# A minibinder against a Paenibacillus YheC/YheD family protein

The target was a YheC/YheD family protein from Paenibacillus.

Target sequence: MLTQAGEPFDIRVLMQKNDRGRWAMTGMAARIGTPDSITSNLHGGGRAVSVLPFLKREYDPERAERLMEQLHAYSERIPPLLEARHGRLMEVGLDYGIDREARMWLLEVNSKPGRTVFRQTGEREAAVKSVENPILYARYVLGRHLRRVSP

Starting binder: MEEFLKLLKELKKVAPDDQKNLFKQLEEYAEEVENSDDPELKEIFKKAFGSGPDEFFYKISKEL

Every structure and effect on binding described here came from prediction, so each is a plausible estimate rather than a measurement.

## Helix 3 and its neighbors

The first design swapped I to L at position 44, in the binder's third helix, and ranked about level with the start. Isoleucine had rested against the target's E132 and I135, while leucine kept only E132. The similar side chains seemed interchangeable, and the starting sequence remained the working design.

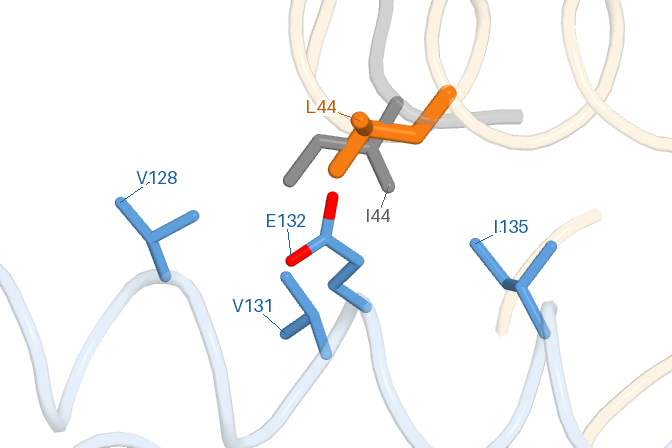
I to L at position 44 near target V128, V131, E132 and I135, with the old side chain gray, the new one orange and the target blue. Dashes in these pictures mark polar contacts in a single prediction; a bond that most other predictions lack is treated as absent in the text.

Swapping Q to K at position 19, in the loop before helix 2, left predicted binding essentially unchanged. Lysine lay against the target's R88, which glutamine had only grazed, but pairing like charges may have offset the closer fit. The swap was dropped.

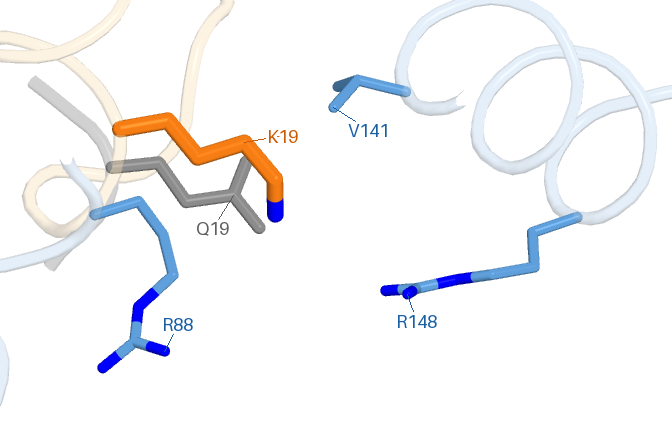
Q to K at position 19, with target R88, V141 and R148.

The next design combined L to I at position 8, Y to F at 29, I to L at 44 and I to V at 60. It ranked much higher and became the working design. In helix 2, F29 gave up tyrosine's hydrogen bond to the target's V131 backbone but stayed against M90, R115, P134 and I135, a largely nonpolar site suited to a plain ring. In helix 4, V60 added target L142 and H145 to its L146 contact. L44 reached target V128, while I8 in helix 1 remained marginal. No single swap could be credited.

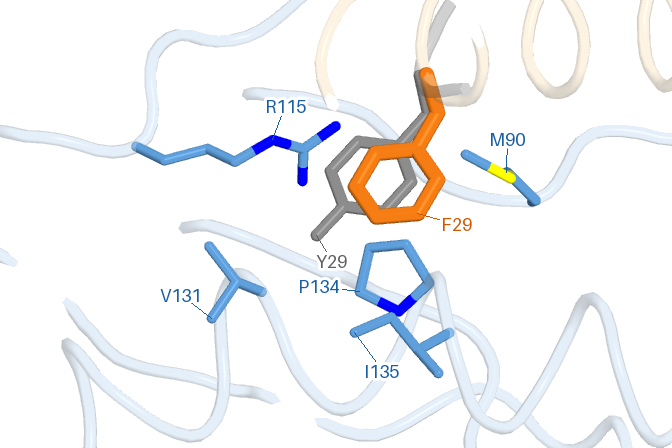
Y to F at position 29, with target M90, R115, V131, P134 and I135.

Swapping L to A at position 7, L to V at 41 and L to V at 64 was predicted to strengthen binding further, and all three were kept. V41 in helix 3 settled against the target's V131, which leucine had only brushed. A7 largely withdrew from target L142 as the binder's I8 moved onto it, and the terminal V64 stayed peripheral. Smaller side chains may have let the helices seat more closely.

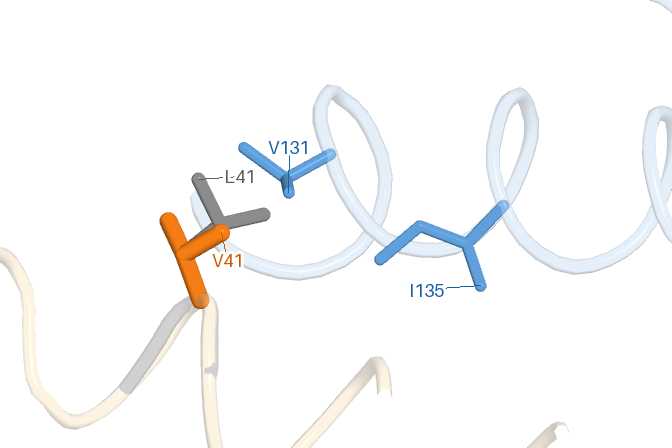
L to V at position 41, with target V131 and I135.

## The binder's ends and loops

A design with L to F at position 11, V to A at 41 and E to D at 63 came out far behind in the prediction. F11 in helix 1 spread from the target's H145 onto L142 and L146. However, A41 hardly reached V131, and D63 in helix 4 lost glutamate's contacts with H145, L146 and V149. Those losses may have outweighed the larger ring's reach.

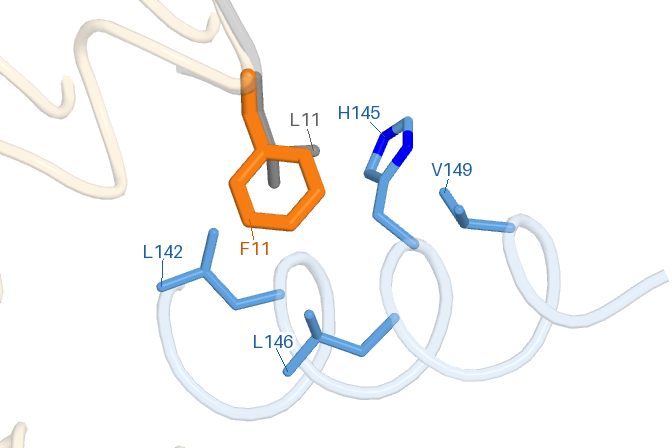
L to F at position 11, with target L142, H145, L146 and V149.

Combining E to D at position 28, F to Q at 49 and V to I at 64 was predicted to weaken binding sharply. F49 in helix 3 had covered the target's I135, R139 and L142, whereas glutamine only skimmed I135 and R139. D28 drew closer to target K112, and I64 had no lasting contact. Replacing a ring with an amide over nonpolar surface was the likeliest cost.

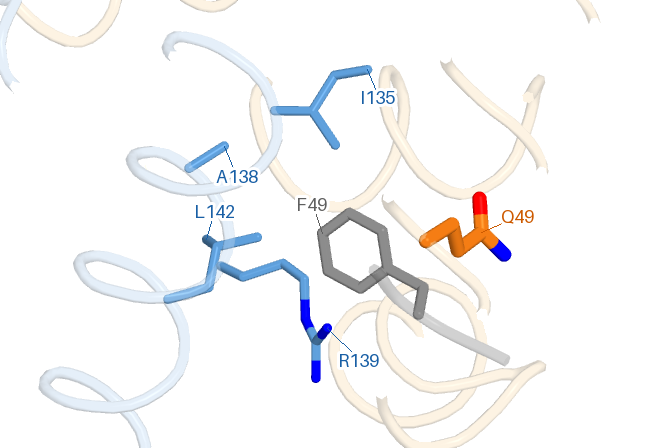
F to Q at position 49, with target I135, A138, R139 and L142.

With D to N at position 18, the ranking hardly moved, and aspartate stayed. Both versions of this loop residue hydrogen-bonded to the target's R88 backbone to backbone, which needs no particular side-chain charge.

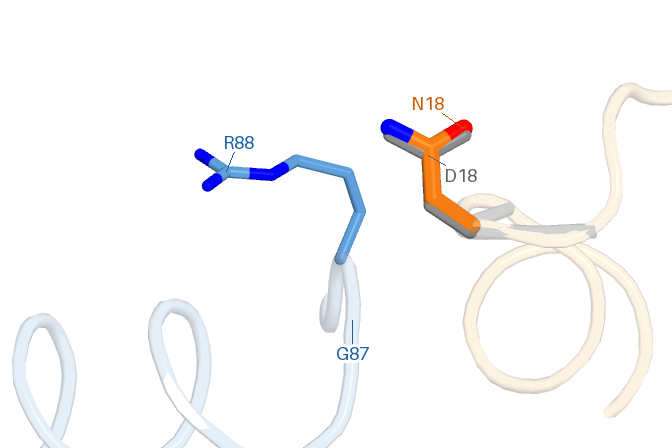
D to N at position 18, with target G87 and R88.

The swap of E to S at position 63 came out ahead in the prediction and joined the working design. Glutamate had leaned on the target's L146 and V149 and bonded to H145 through its own backbone. Serine shed the nonpolar contacts and hydrogen-bonded to H145. A small neutral group plausibly suited this spot better than a charge beside hydrophobic residues.

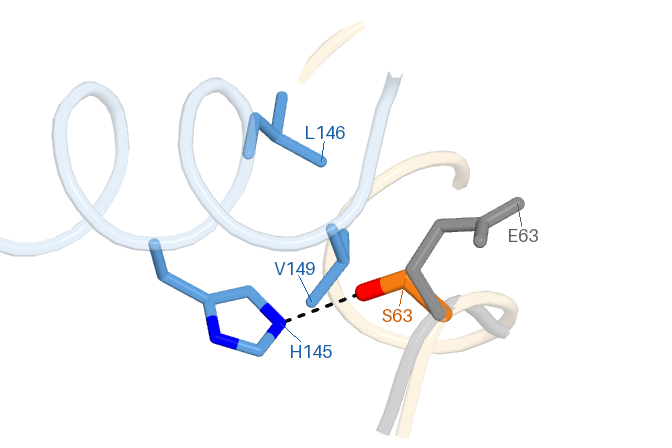
E to S at position 63, with target H145, L146 and V149.

## The aromatic side chains and helix 2

Swapping L to I at position 11, Q to L at 19, F to H at 29 and F to Y at 49 gave a design that ranked far lower. H29 bonded to the target's V131 backbone but left I135, which Y49 also scarcely reached. I11 moved from target H145 to L142, and L19 added V141. The binder shifted on the target, and its F4 and I8 came off L142, suggesting a general disturbance of the nonpolar fit.

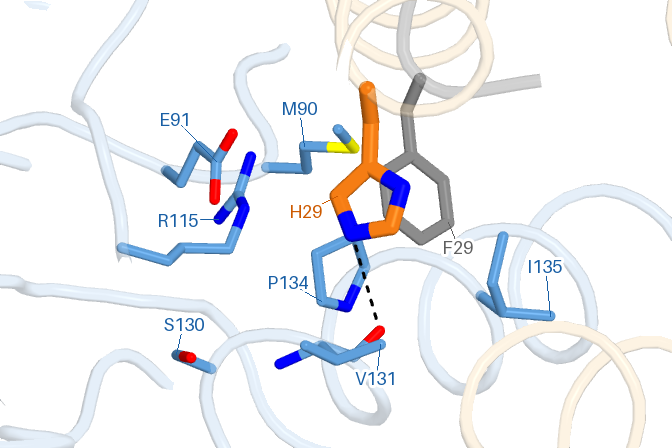
F to H at position 29, with target M90, R115, V131, P134 and I135.

Next came F to H at position 23, E to P at 28 and K to A at 59, which fell far behind in the prediction. The original residues had touched target V141, K112 and L146, respectively. The variant could not be placed reliably, so its contacts were unknown, though proline could well have disrupted helix 2.

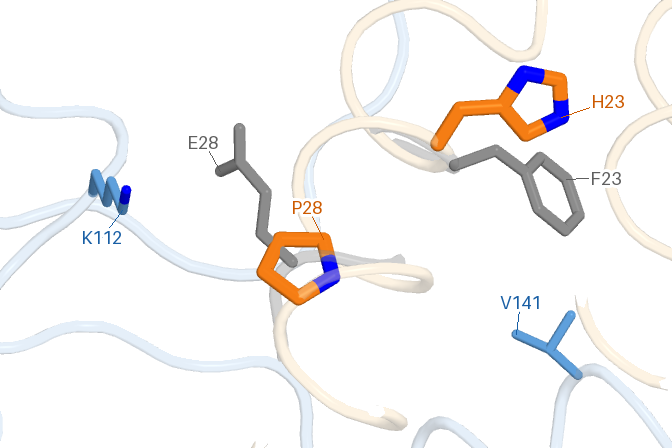
E to P at position 28 and F to H at 23, overlaid on the earlier design's pose, with target K112 and V141.

Predicted binding weakened greatly with F to W at position 4, F to H at 29 and E to Q at 40. W4 in helix 1 kept the target's A138 but lost L142. H29 hydrogen-bonded to target R115, while neutral Q40 in helix 3 forfeited a salt bridge to R124. The new bond apparently did not make up for the losses.

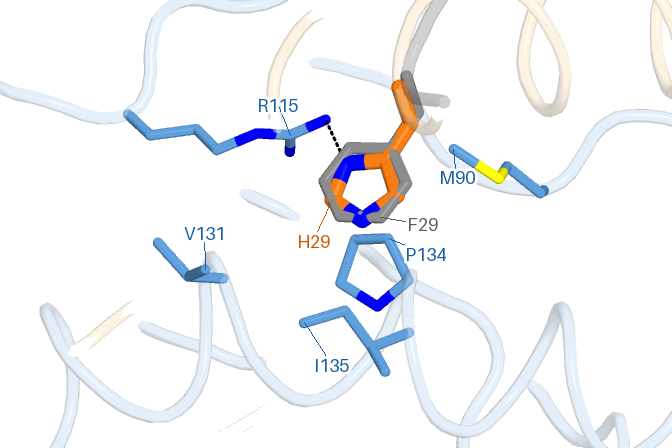
F to H at position 29, with target M90, R115, V131, P134 and I135.

The design carrying F to Y at position 4, L to E at 22, E to Q at 28 and L to F at 44 also ranked much lower. Its position on the target was too uncertain to read contacts. L22 in helix 2 had nestled among the target's R88, L89, M90 and Y137, so a charge in that largely nonpolar site was one suspect.

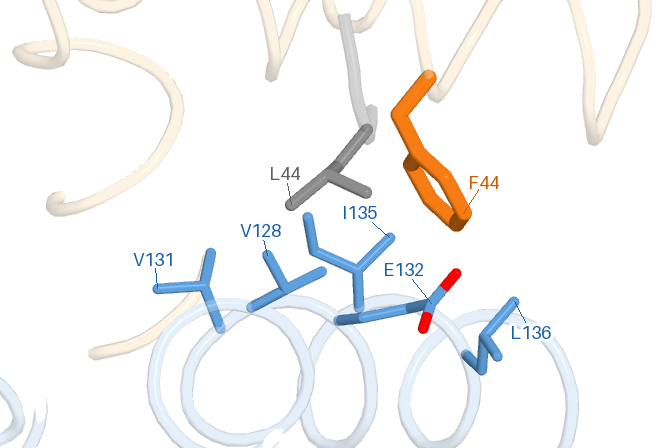
L to F at position 44, overlaid on the earlier design's pose, with target V128, V131, E132, I135 and L136.

## The rim and the hydrophobic face

On its own, V to S at position 64 was predicted to weaken binding, and valine stayed. Both residues merely brushed the target's H145. The binder's K59 lost target L146 while its F49 gained L142, but the contacts offered no clear explanation.

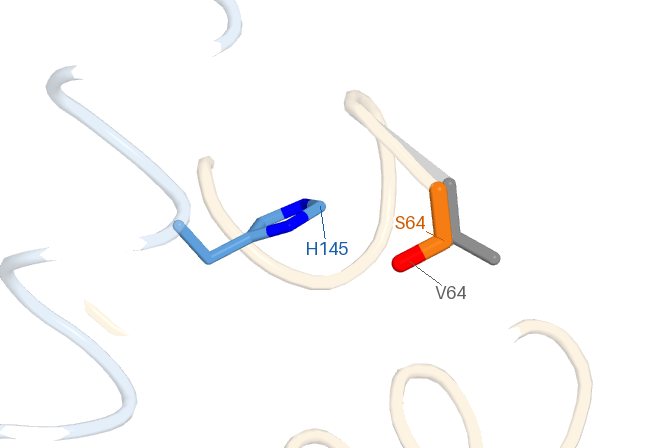
V to S at position 64, with target H145.

Swapping L to D at position 11, D to E at 38, F to L at 45 and A to V at 48 put the design far behind in the prediction. In helix 3, L45 and V48 both gained the target's I135, and E38 in the preceding loop kept the salt bridge to R119. D11, however, let go of target H145. A charge replacing leucine there, or crowding by valine, may have been responsible.

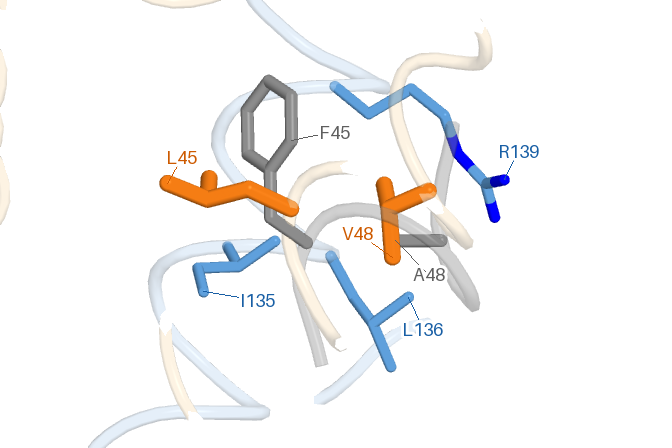
A to V at position 48 and F to L at 45, with target I135, L136 and R139.

The swap of E to L at position 28 made no real difference to the ranking and was not kept. Both side chains lay against the target's K112, suggesting that the charge contributed little.

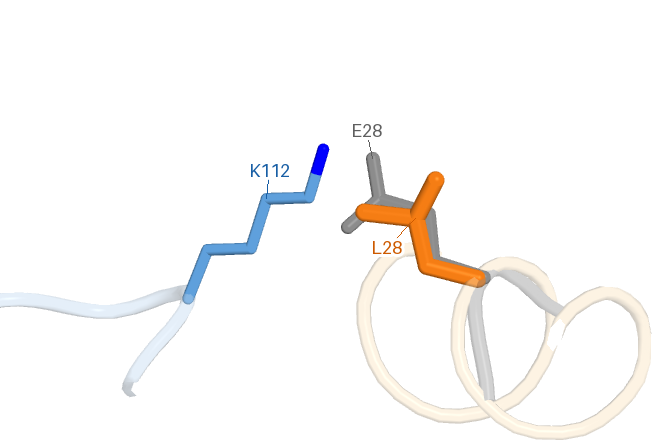
E to L at position 28, with target K112.

Together, L to F at position 22, F to Y at 29, D to Q at 38 and L to F at 44 were predicted to weaken binding substantially. Y29 restored the bond to the target's V131 backbone, but Q38 lost the R119 salt bridge. F22 traded target L89 for V141, and F44 moved from V128 and V131 toward I135 and L136. The added bulk may have displaced helix 1, which lost contacts with target L142 and H145.

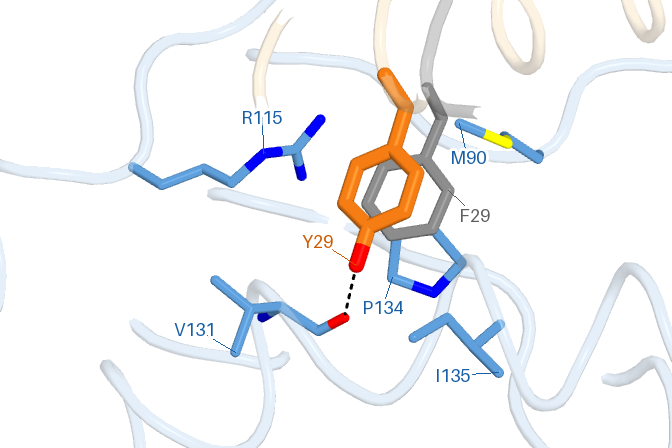
F to Y at position 29, with target M90, R115, V131, P134 and I135.

A design with L to F at position 26, L to R at 44, F to M at 45 and S to K at 63 ranked far below the working design. F26 in helix 2 added the target's Y137, and M45 gained I135. R44 lost target V131, and K63 exchanged the H145 hydrogen bond for contact with L146 and V149. Long charged side chains probably suited these nonpolar surroundings poorly.

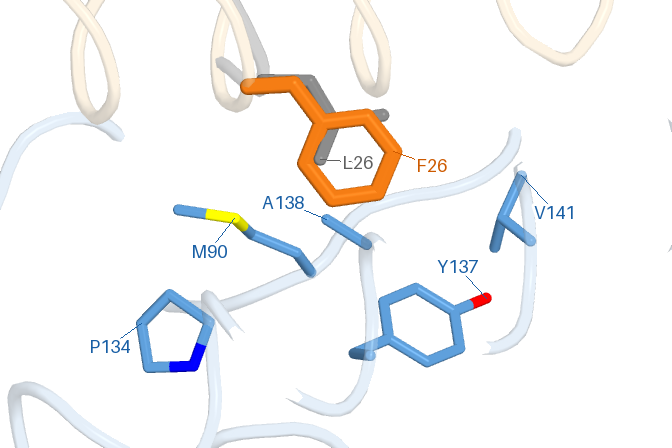
L to F at position 26, with target M90, P134, Y137, A138 and V141.

Swapping F to E at position 4, Q to L at 19, V to I at 41 and L to V at 44 came out far behind in the prediction. I41 and V44 kept their predecessors' partners, and L19 added the target's V141. E4 abandoned target A138 and L142, and the binder's I8 and L11 also lost their contacts, pointing to a loosened helix 1.

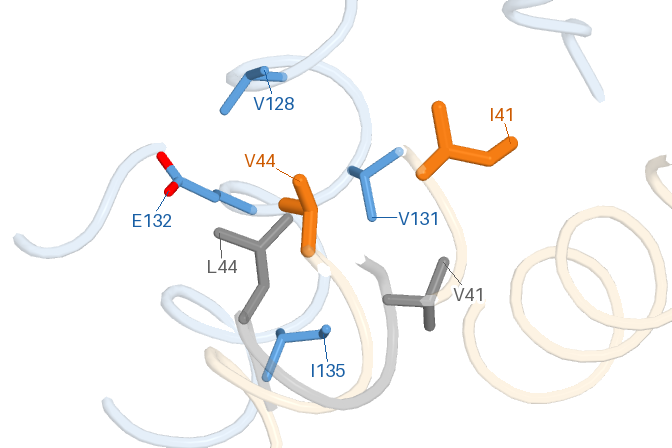
L to V at position 44 and V to I at 41, with target V128, V131, E132 and I135.

With F to K at position 4, E to Q at 28 and A to K at 48, the design ranked much lower. K48 gained a salt bridge to the target's E132, and Q28 stayed against K112. K4 made no stable contact, so losing the ring over target A138 and L142 was again a plausible cause.

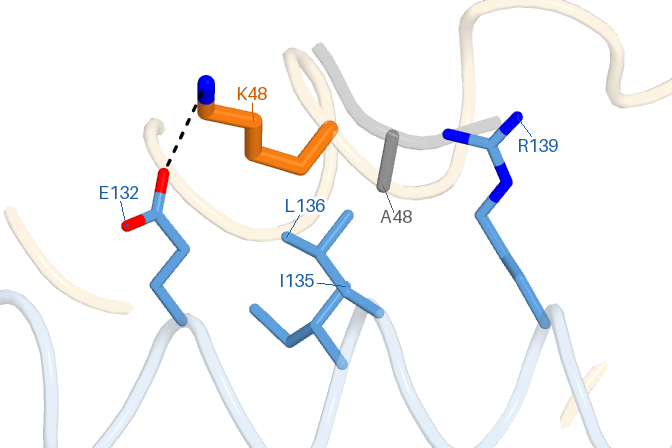
A to K at position 48, with target E132, I135, L136 and R139.

## The whole interface

The best design was the one completed by E to S at position 63. It carried A7, I8, F29, V41, L44, V60, S63 and V64, ranked far above the start and had a confidently predicted interface.

Final binder: MEEFLKAIKELKKVAPDDQKNLFKQLEEFAEEVENSDDPEVKELFKKAFGSGPDEFFYKVSKSV

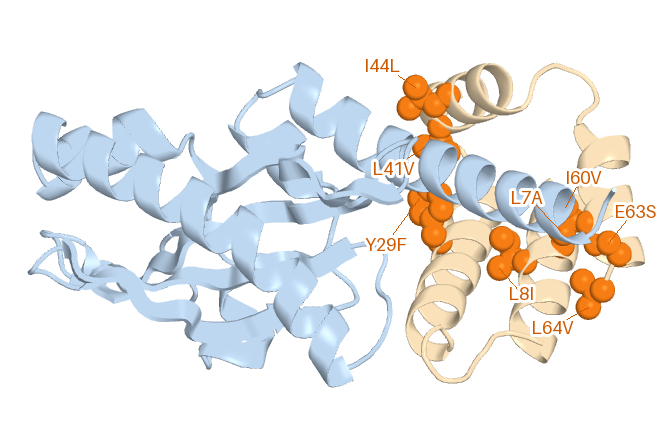
The final complex, with the target pale blue, the binder pale orange and side chains that differ from the start as orange spheres.

The predictions favored a closely fitted hydrophobic face. Binder L22, L26 and F29 surrounded the target's M90, while V41 and L44 covered V131. F29 and F49 met target I135, and F4, I8, F56, F57 and V60 gathered around L142. The preferred pattern was phenylalanine at 4, 29 and 49, with modest aliphatic side chains at 41, 44 and 60, although much of the evidence came from combined swaps.

Around that face, the favored design used Q25 to hydrogen-bond to target backbone, and E32, D38, E40 and K47 to pair with target R115, R119, R124 and E132, respectively. Single swaps favored serine over glutamate at 63 and valine over serine at 64, while positions 18, 19 and 28 tolerated the individual changes tried. The predictions argued against charged or polar groups in the hydrophobic face, proline in helix 2, removing the salt bridges, and adding bulk merely to touch more of the target.